Side-chain replacements in a minibinder against a bacterial DUF5675 domain-containing protein

The target is a bacterial DUF5675 domain-containing protein, with the sequence: MELRLLRKTGTDASTVGELYVDGQFQCYTLEPVVRPLKIQGRTAIPAGRYQVIVNFSQRFQRDLPLLLDVPDFDGIRIHTGNTAKDTEGCILVGQSKAENYIGASRAAFAELFPKLQAALAAGQAVHIDIVAA

The starting design is a 65-residue minibinder: QSFDEMLVLLAYLRRNRNPPPRAFDLFQRFVARNNGFTAPPGVRLSDLEDDDFDHLDELLRRARQ

Structure prediction before any mutation:
Amino acid sequence: MELRLLRKTGTDASTVGELYVDGQFQCYTLEPVVRPLKIQGRTAIPAGRYQVIVNFSQRFQRDLPLLLDVPDFDGIRIHTGNTAKDTEGCILVGQSKAENYIGASRAAFAELFPKLQAALAAGQAVHIDIVAA
Amino acid sequence: QSFDEMLVLLAYLRRNRNPPPRAFDLFQRFVARNNGFTAPPGVRLSDLEDDDFDHLDELLRRARQ
């Protein structure tokens, strides 16, 4: 399974993008601002290709997708949220977008997460390719 | 159609599970035209959460000023 995150619109507050699952549009995303140097809690992760697994998050007390081997970041997950205040580097998902905001986040996650779980349960590797637009 | 009318409509949509069929569509078109909210086809009123309604309220109030 191949996820692709296209970073589309960056402002001083956040980065809004598009997530594709095996070439099909899935939802919008929100990340922190993309910066050349990491500002703790305020910087999007480096563009690149990451393996995705599902495991238990102590912070969120549930299973969530986890990106592996992210340079200089630990615990980068895909989860629900609406604005940059809800992320320190994690990828937020939503069905709608506005400037520095994504909406219907629980519905977007509920559609995405079963697809990731099914692929991993079938023994498929899951990867995300994060690309600047 | 004005921002005050859309604030009234937003409050109605927040409280009503079965609005007239075109009420949400009218709201979405207004917010999209006024540099705000964008949703792909298939987003339903039932998919919106309290944070979404709070954000739309703030968006409309800012645009009114």
């Amino acid at each position: 399974m191949e996820l692709r995150l296209l970073r589309k619109t960056g402002t001083d507050a956040s980065t809004v993008g598009e997530l594709y699952v095996d070439g099909q549009f899935q939802c919008y995303t929100l990340e922190p601002v993309v910066r050349p140097l990491k500002i703790q809690g305020r910087t999007a992760i480096p563009a690149g290709r990451y393996q995705v697994i599902v495991n238990f998050s102590q912070r969120f007390q549930r299973d969530l997708p986890l990106l592996l081997d992210v340079p200089d970041f630990d615990g980068i997950r895909i989860h629900t949220g609406n604005t940059a205040k809800d992320t320190e580097g994690c990828i937020l998902v939503g069905q709608s977008k506005a400037e520095n905001y994504i909406g219907a986040s629980r519905a977007a996650f509920a559609e995405l997460f079963p697809k990731l779980q099914a692929a991993l349960a079938a023994g498929q590797a899951v990867h995300i390719d994060i690309v600047a637009a | 159609q004005s921002f005050d009318e859309m604030l009234v409509l937003l409050a109605y949509l927040r409280r009503n599970r079965n609005p007239p069929p075109r009420a949400f569509d009218l709201f979405q078109r207004f917010v999209a035209r006024n540099n705000g909210f964008t949703a792909p086809p298939g987003v339903r009123l039932s998919d919106l959460e309290d944070d979404d309604f709070d954000h739309l309220d703030e968006l409309l109030r800012r645009a009114r000023q």

All structures and effects on binding described here are computed predictions, not laboratory measurements.

The first trial makes the replacement D51L in the binder's third helix, where Asp51 forms a hydrogen bond through its backbone to the target's Tyr101. Predicted binding is reduced, and the starting design is retained. The variant cannot be placed reliably on the target. Leucine could in principle make the same backbone bond, so that contact alone does not explain the loss.

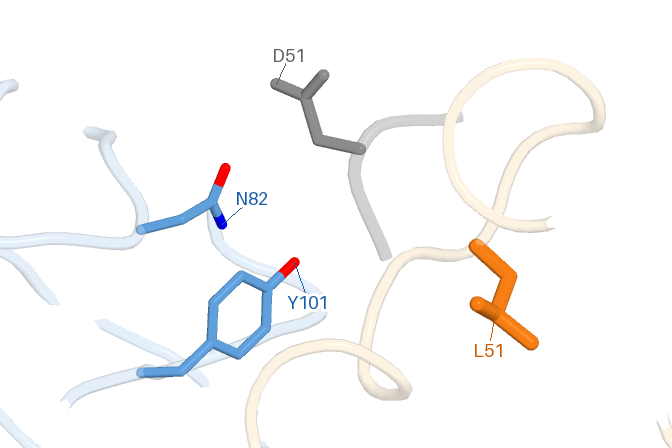
D51L near target Asn82 and Tyr101, with the variant overlaid on the earlier design's pose, the old side chain in gray, the new one in orange and target residues in blue. Throughout, dashed lines are the polar contacts of just the one model drawn; the text goes by what most predictions agree on, which may be fewer bonds.

Trial 2 tests D52F. The binder's Asp52 hydrogen-bonds to target Tyr101 through both backbone and side chain, rests against Gly103 and bonds to the backbone of Ala104. The variant scores below the starting design and is set aside. No dependable binding geometry emerges, plausibly because a phenyl ring needs more room than a carboxylate and cannot take over its hydrogen bonds.

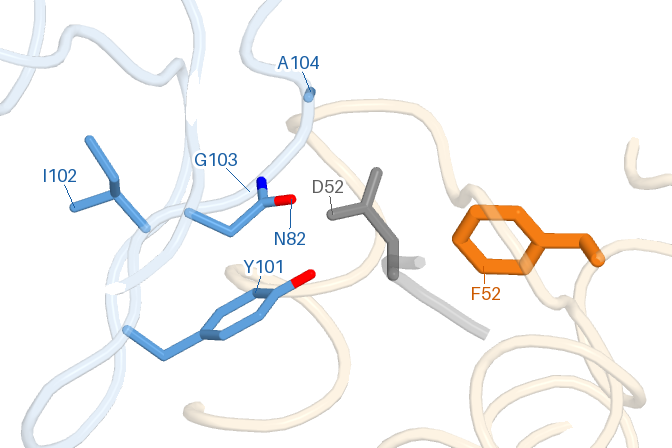
D52F overlaid on the earlier pose, with target Asn82, Tyr101, Ile102, Gly103 and Ala104.

Trial 3 combines T38D and D47F in the long loop before the binder's third helix. Thr38 lies against target Lys97 and shares a backbone hydrogen bond with it, while Asp47 touches target Gln95 and Ala107. The pair is computed to be unfavorable and is dropped. The binder's placement becomes uncertain, and either replacement could be responsible.

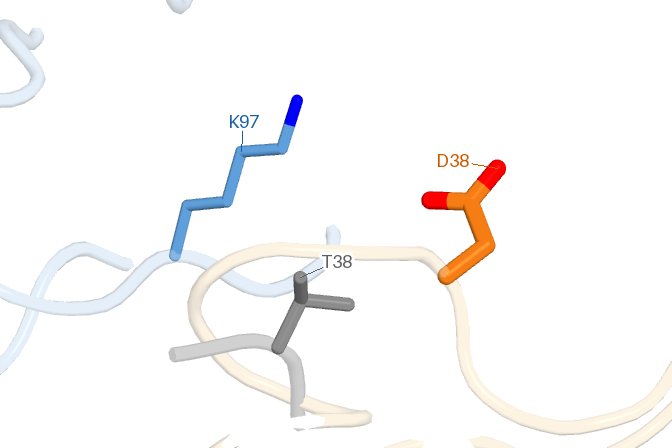
T38D overlaid on the earlier pose, beside target Lys97.

In trial 4 the replacements are D25R and F37W. Asp25, in the binder's second helix, has no consistent contact with the target, and Phe37, in the loop, leans on target Ser96. Predicted binding is improved, making this the best design so far. Arg25 also stays out of the interface, and Trp37 keeps the contact with Ser96. The larger ring may cover the target strand more fully, or the change in charge may help indirectly, but the contacts do not decide between these.

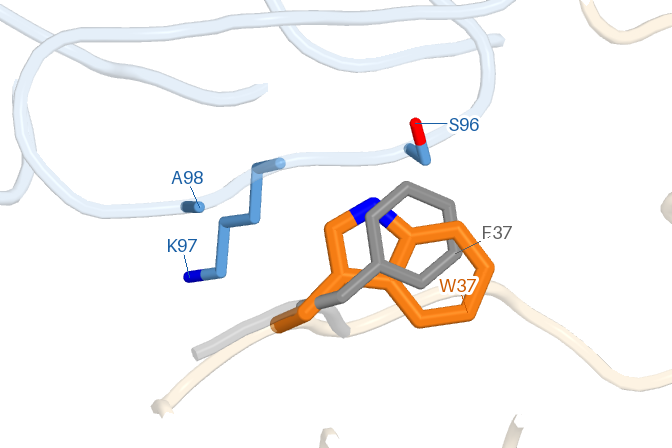
F37W with target Ser96, Lys97 and Ala98.

Trial 5 applies W37Y and H55A to that design. The binder's Trp37 touches target Ser96, and His55, in the third helix, sits against target Tyr101. This variant comes out far behind in the prediction, and neither replacement is kept. It has no well-defined position on the target. Alanine probably gives up a useful ring-to-ring contact with Tyr101, although the tyrosine at position 37 may share the blame.

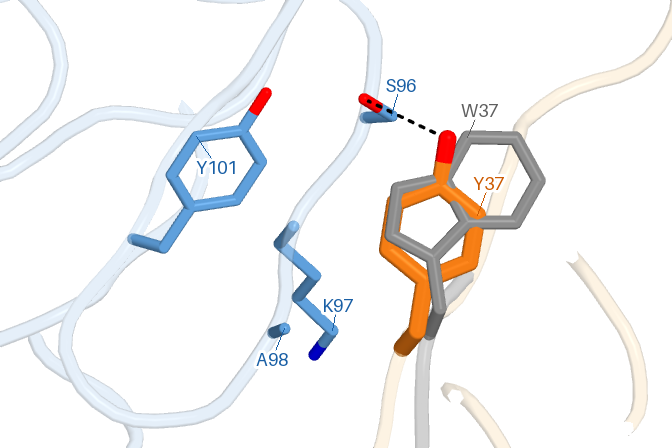
W37Y with target Ser96, Lys97, Ala98 and Tyr101.

Trial 6 pairs T38V with H55F, changing the binder residues that lie against target Lys97 and Tyr101, respectively. The result is superior by the score, and both replacements are carried forward. Val38 preserves the backbone hydrogen bond and the packing with Lys97, while Phe55 reaches target Ala98 as well as Tyr101. Valine has threonine's branched shape with a methyl in place of the hydroxyl, which may suit the hydrocarbon stretch of the lysine. The trial does not separate this effect from that of the phenylalanine.

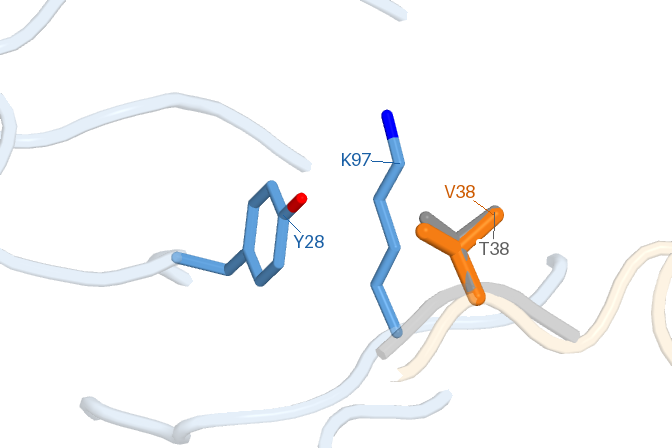
T38V with target Tyr28 and Lys97.

Trial 7 makes the single replacement P40A at a binder loop proline that rests on target Tyr28. It is computed to be favorable and joins the best design so far. Ala40 lies against target Phe25 and Gln95 instead, and forms a new backbone-to-backbone hydrogen bond with Gln95. Proline has no amide hydrogen and restricts the chain's conformation, so alanine probably lets the loop extend its pairing along the target strand.

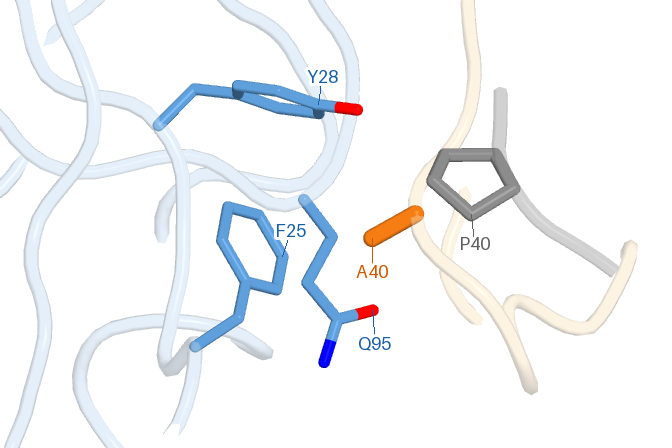
P40A with target Phe25, Tyr28 and Gln95.

Trial 8 introduces G36H where the binder's Gly36 only grazes target Lys97 and Ala98. Predicted binding is essentially unchanged, and glycine stays. His36 makes the same marginal contacts, which suggests that the added side chain finds little to engage.

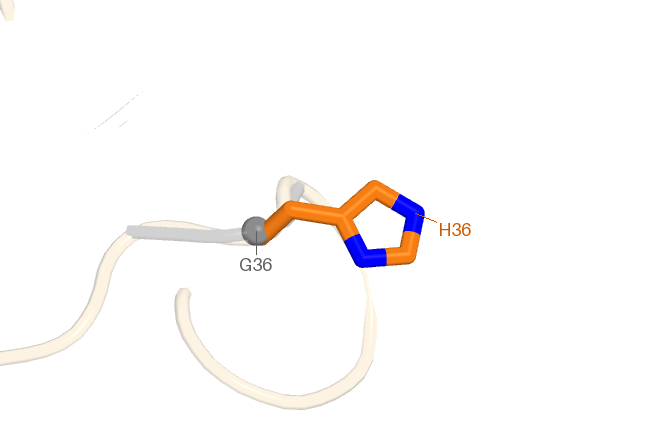
G36H in the binder, with no target residue near enough to be drawn.

In trial 9, W37F and F55H restore two starting residues. By now the binder's Trp37 hydrogen-bonds to target Ser96 and lies over Ser96 and Ala98, while Phe55 touches target Ala98 and Tyr101. The variant scores about level with the best design so far, which is retained. Phe37 covers the same residues without the hydrogen bond, and His55 touches only Tyr101. Unless the two replacements offset each other, the lost contacts appear to be worth little as long as both positions hold a ring.

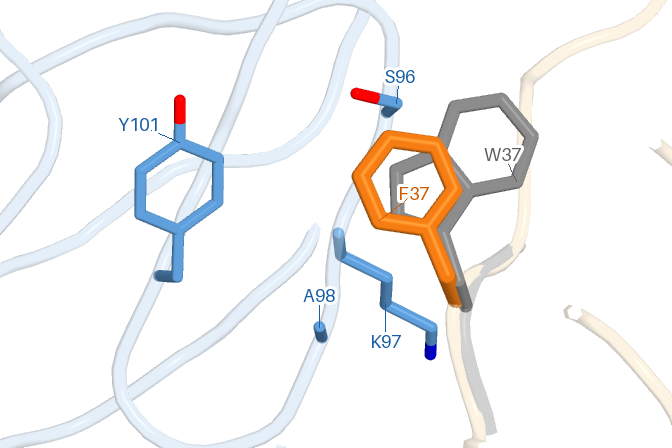
W37F with target Ser96, Lys97, Ala98 and Tyr101.

Trial 10 brings V38M and P41A into the binder's loop. Val38 has its backbone bond and side-chain contact with target Lys97, whereas Pro41 merely brushes target Phe25. Predicted binding is greatly reduced, and the pair is discarded. Met38 keeps both interactions with Lys97 and Ala41 has no lasting contact, so the contacts hardly account for so large a loss. A flexible methionine and the removal of a proline could each leave the loop less firmly shaped.

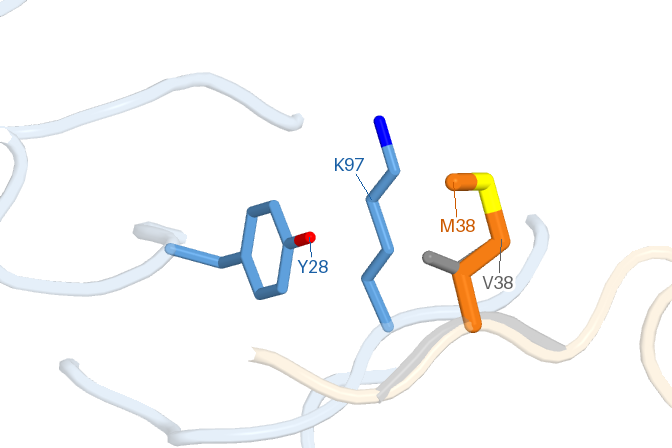
V38M with target Tyr28 and Lys97.

Trial 11 changes the same valine beside target Lys97 on its own, with V38W. The variant scores far below the best design so far, so Val38 remains. Trp38 still bonds to the backbone of Lys97 and lies against that residue. Because the contacts persist, the likely problem is shape: a compact side chain branched at the beta carbon favors an extended backbone and may fit here much better than a bulky indole.

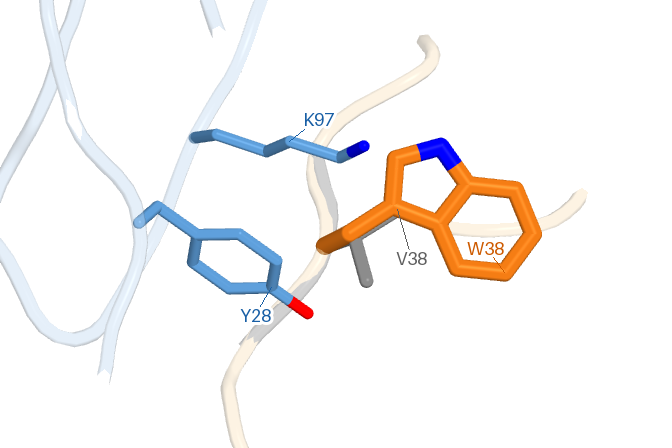
V38W with target Tyr28 and Lys97.

Trial 12 combines N35V and F55H. Asn35, in the binder's second helix, makes no regular contact with the target, and Phe55 touches target Ala98 and Tyr101. The combination comes out ahead in the prediction and becomes the best design so far. Val35 remains off the interface, His55 touches only Tyr101, and the binder's Trp37 loses its hydrogen bond to target Ser96, so the contacts do not explain the gain. Since F55H was part of a neutral pair in trial 9, an indirect effect of Val35 on the neighboring loop is possible, though untested on its own.

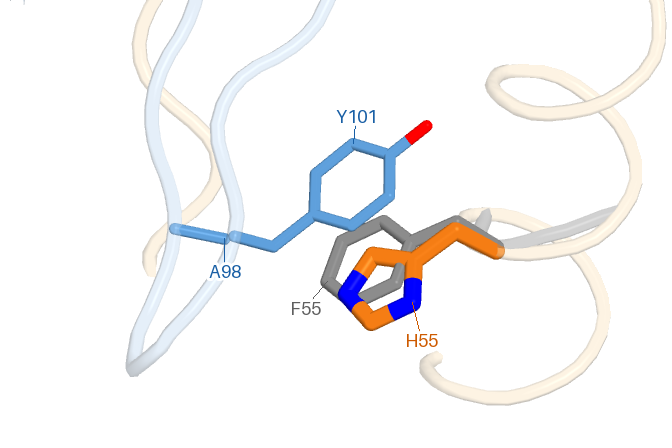
F55H with target Ala98 and Tyr101.

Trial 13 tests A39L with E49D, both in the binder's loop. Ala39 has only glancing contact with target Tyr28, Gln95 and Ser96. Glu49 hydrogen-bonds to the backbone of target Ser105 and Arg106, and lies along Arg106 in a salt bridge. The pair is computed to be strongly unfavorable and is not adopted. Leu39 settles against Ser96 and the binder's Ala40 gains contact with Tyr28, while Asp49 keeps the salt bridge and packing but loses the backbone bonds. Aspartate, one methylene shorter, probably cannot reach the backbone at the start of the target helix, although the leucine may also contribute to the loss.

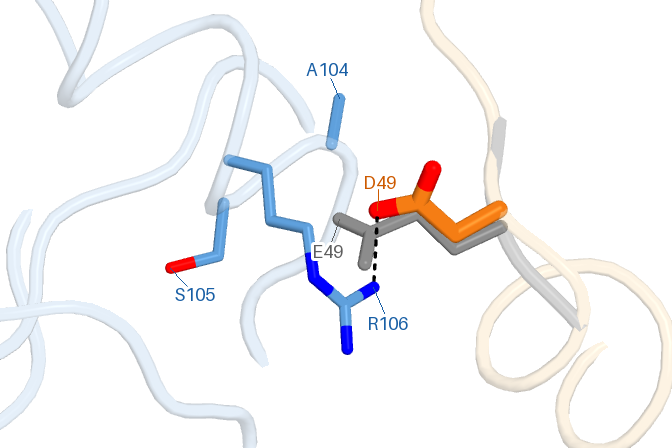
E49D with target Ala104, Ser105 and Arg106.

In trial 14, E49T replaces the same glutamate at target Ser105 and Arg106, and H55W replaces the histidine against target Tyr101. The variant is far inferior by the score, and the best design so far stands. Thr49 scarcely reaches Arg106, and Trp55 spans target Ala98 and Tyr101. Loss of the glutamate's salt bridge and hydrogen bonds is the likely cause, though a cost from the tryptophan cannot be excluded.

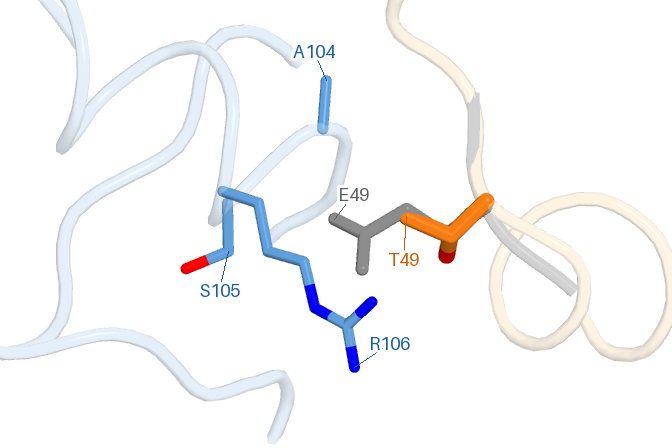
E49T with target Ala104, Ser105 and Arg106.

Trial 15 makes the adjacent replacements W37N and V38N. The binder's Trp37 covers target Ser96 and Ala98, and Val38 pairs with target Lys97. Predicted binding is reduced, and both are left out. Asn38 retains the backbone bond and packing with Lys97, but Asn37 only skims the strand from Ser96 to Ala98. A small polar amide probably cannot supply the surface of an aromatic ring, and the loss of branching at position 38 may add to the cost.

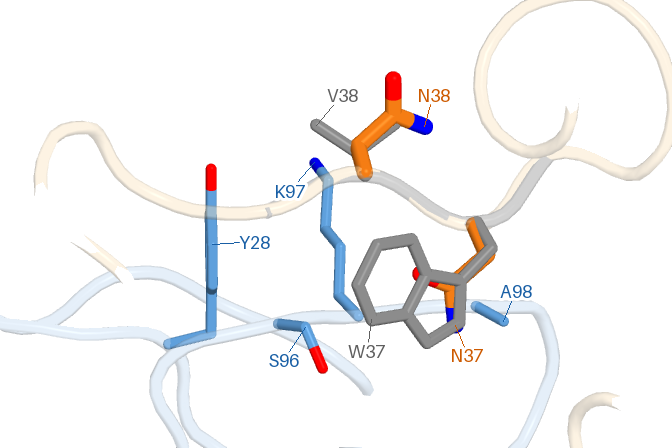
V38N and W37N with target Tyr28, Ser96, Lys97 and Ala98.

Trial 16 couples E49T with H55Y, again changing the binder's glutamate at target Ser105 and Arg106 and its histidine at target Tyr101. This variant comes out far behind in the prediction and is not kept. Thr49 is left with only a faint contact to Arg106, while Tyr55 touches target Ala98 and Tyr101. Every variant lacking Glu49 suffers a large loss whatever its second replacement, which points to the glutamate, although no trial changes it alone.

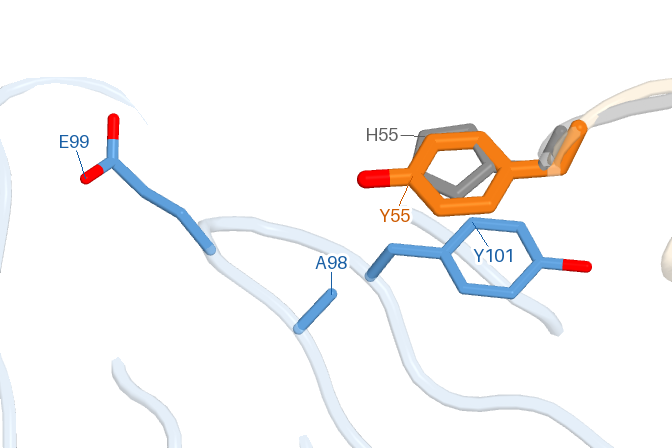
H55Y with target Ala98, Glu99 and Tyr101.

The best design overall is that of trial 12, which scores far above the start and has a confidently predicted interface. It carries D25R, N35V, F37W, T38V and P40A, with histidine back at position 55, and its sequence is: QSFDEMLVLLAYLRRNRNPPPRAFRLFQRFVARNVGWVAAPGVRLSDLEDDDFDHLDELLRRARQ

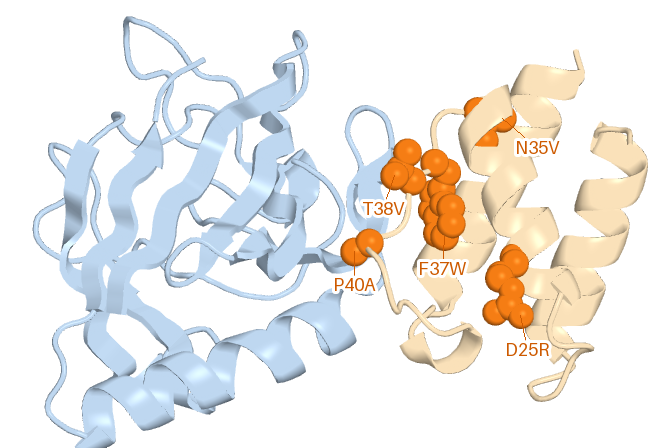
The whole final complex, with the target in pale blue, the binder in pale orange and the side chains that differ from the start as orange spheres.

The predictions favor a binder whose loop pairs with the target strand from Gln95 to Ala98, through backbone hydrogen bonds from binder position 38 to Lys97 and from position 40 to Gln95. Alanine is preferred to proline at 40, and compact, branched valine suits 38. An aromatic ring at 37, tryptophan or phenylalanine, covers target Ser96 and Ala98. Farther along, the binder's Val43 and Asp47 rest against target Gln95 and Ala107, respectively.

They also favor two precisely placed carboxylates in the binder: Glu49, long enough to reach both the charge of target Arg106 and the backbone of Ser105 and Arg106, and Asp52, which bonds to target Tyr101 and Ala104. Binder Asp51 and a ring at 55, where histidine appears sufficient, complete the contacts around Tyr101. Tryptophan at 38, leucine at 51 and phenylalanine at 52 each reduce predicted binding on their own. On the less direct evidence of paired replacements, the predictions also disfavor shortening Glu49, removing the ring at 37 or 55, and combining methionine at 38 with the loss of Pro41.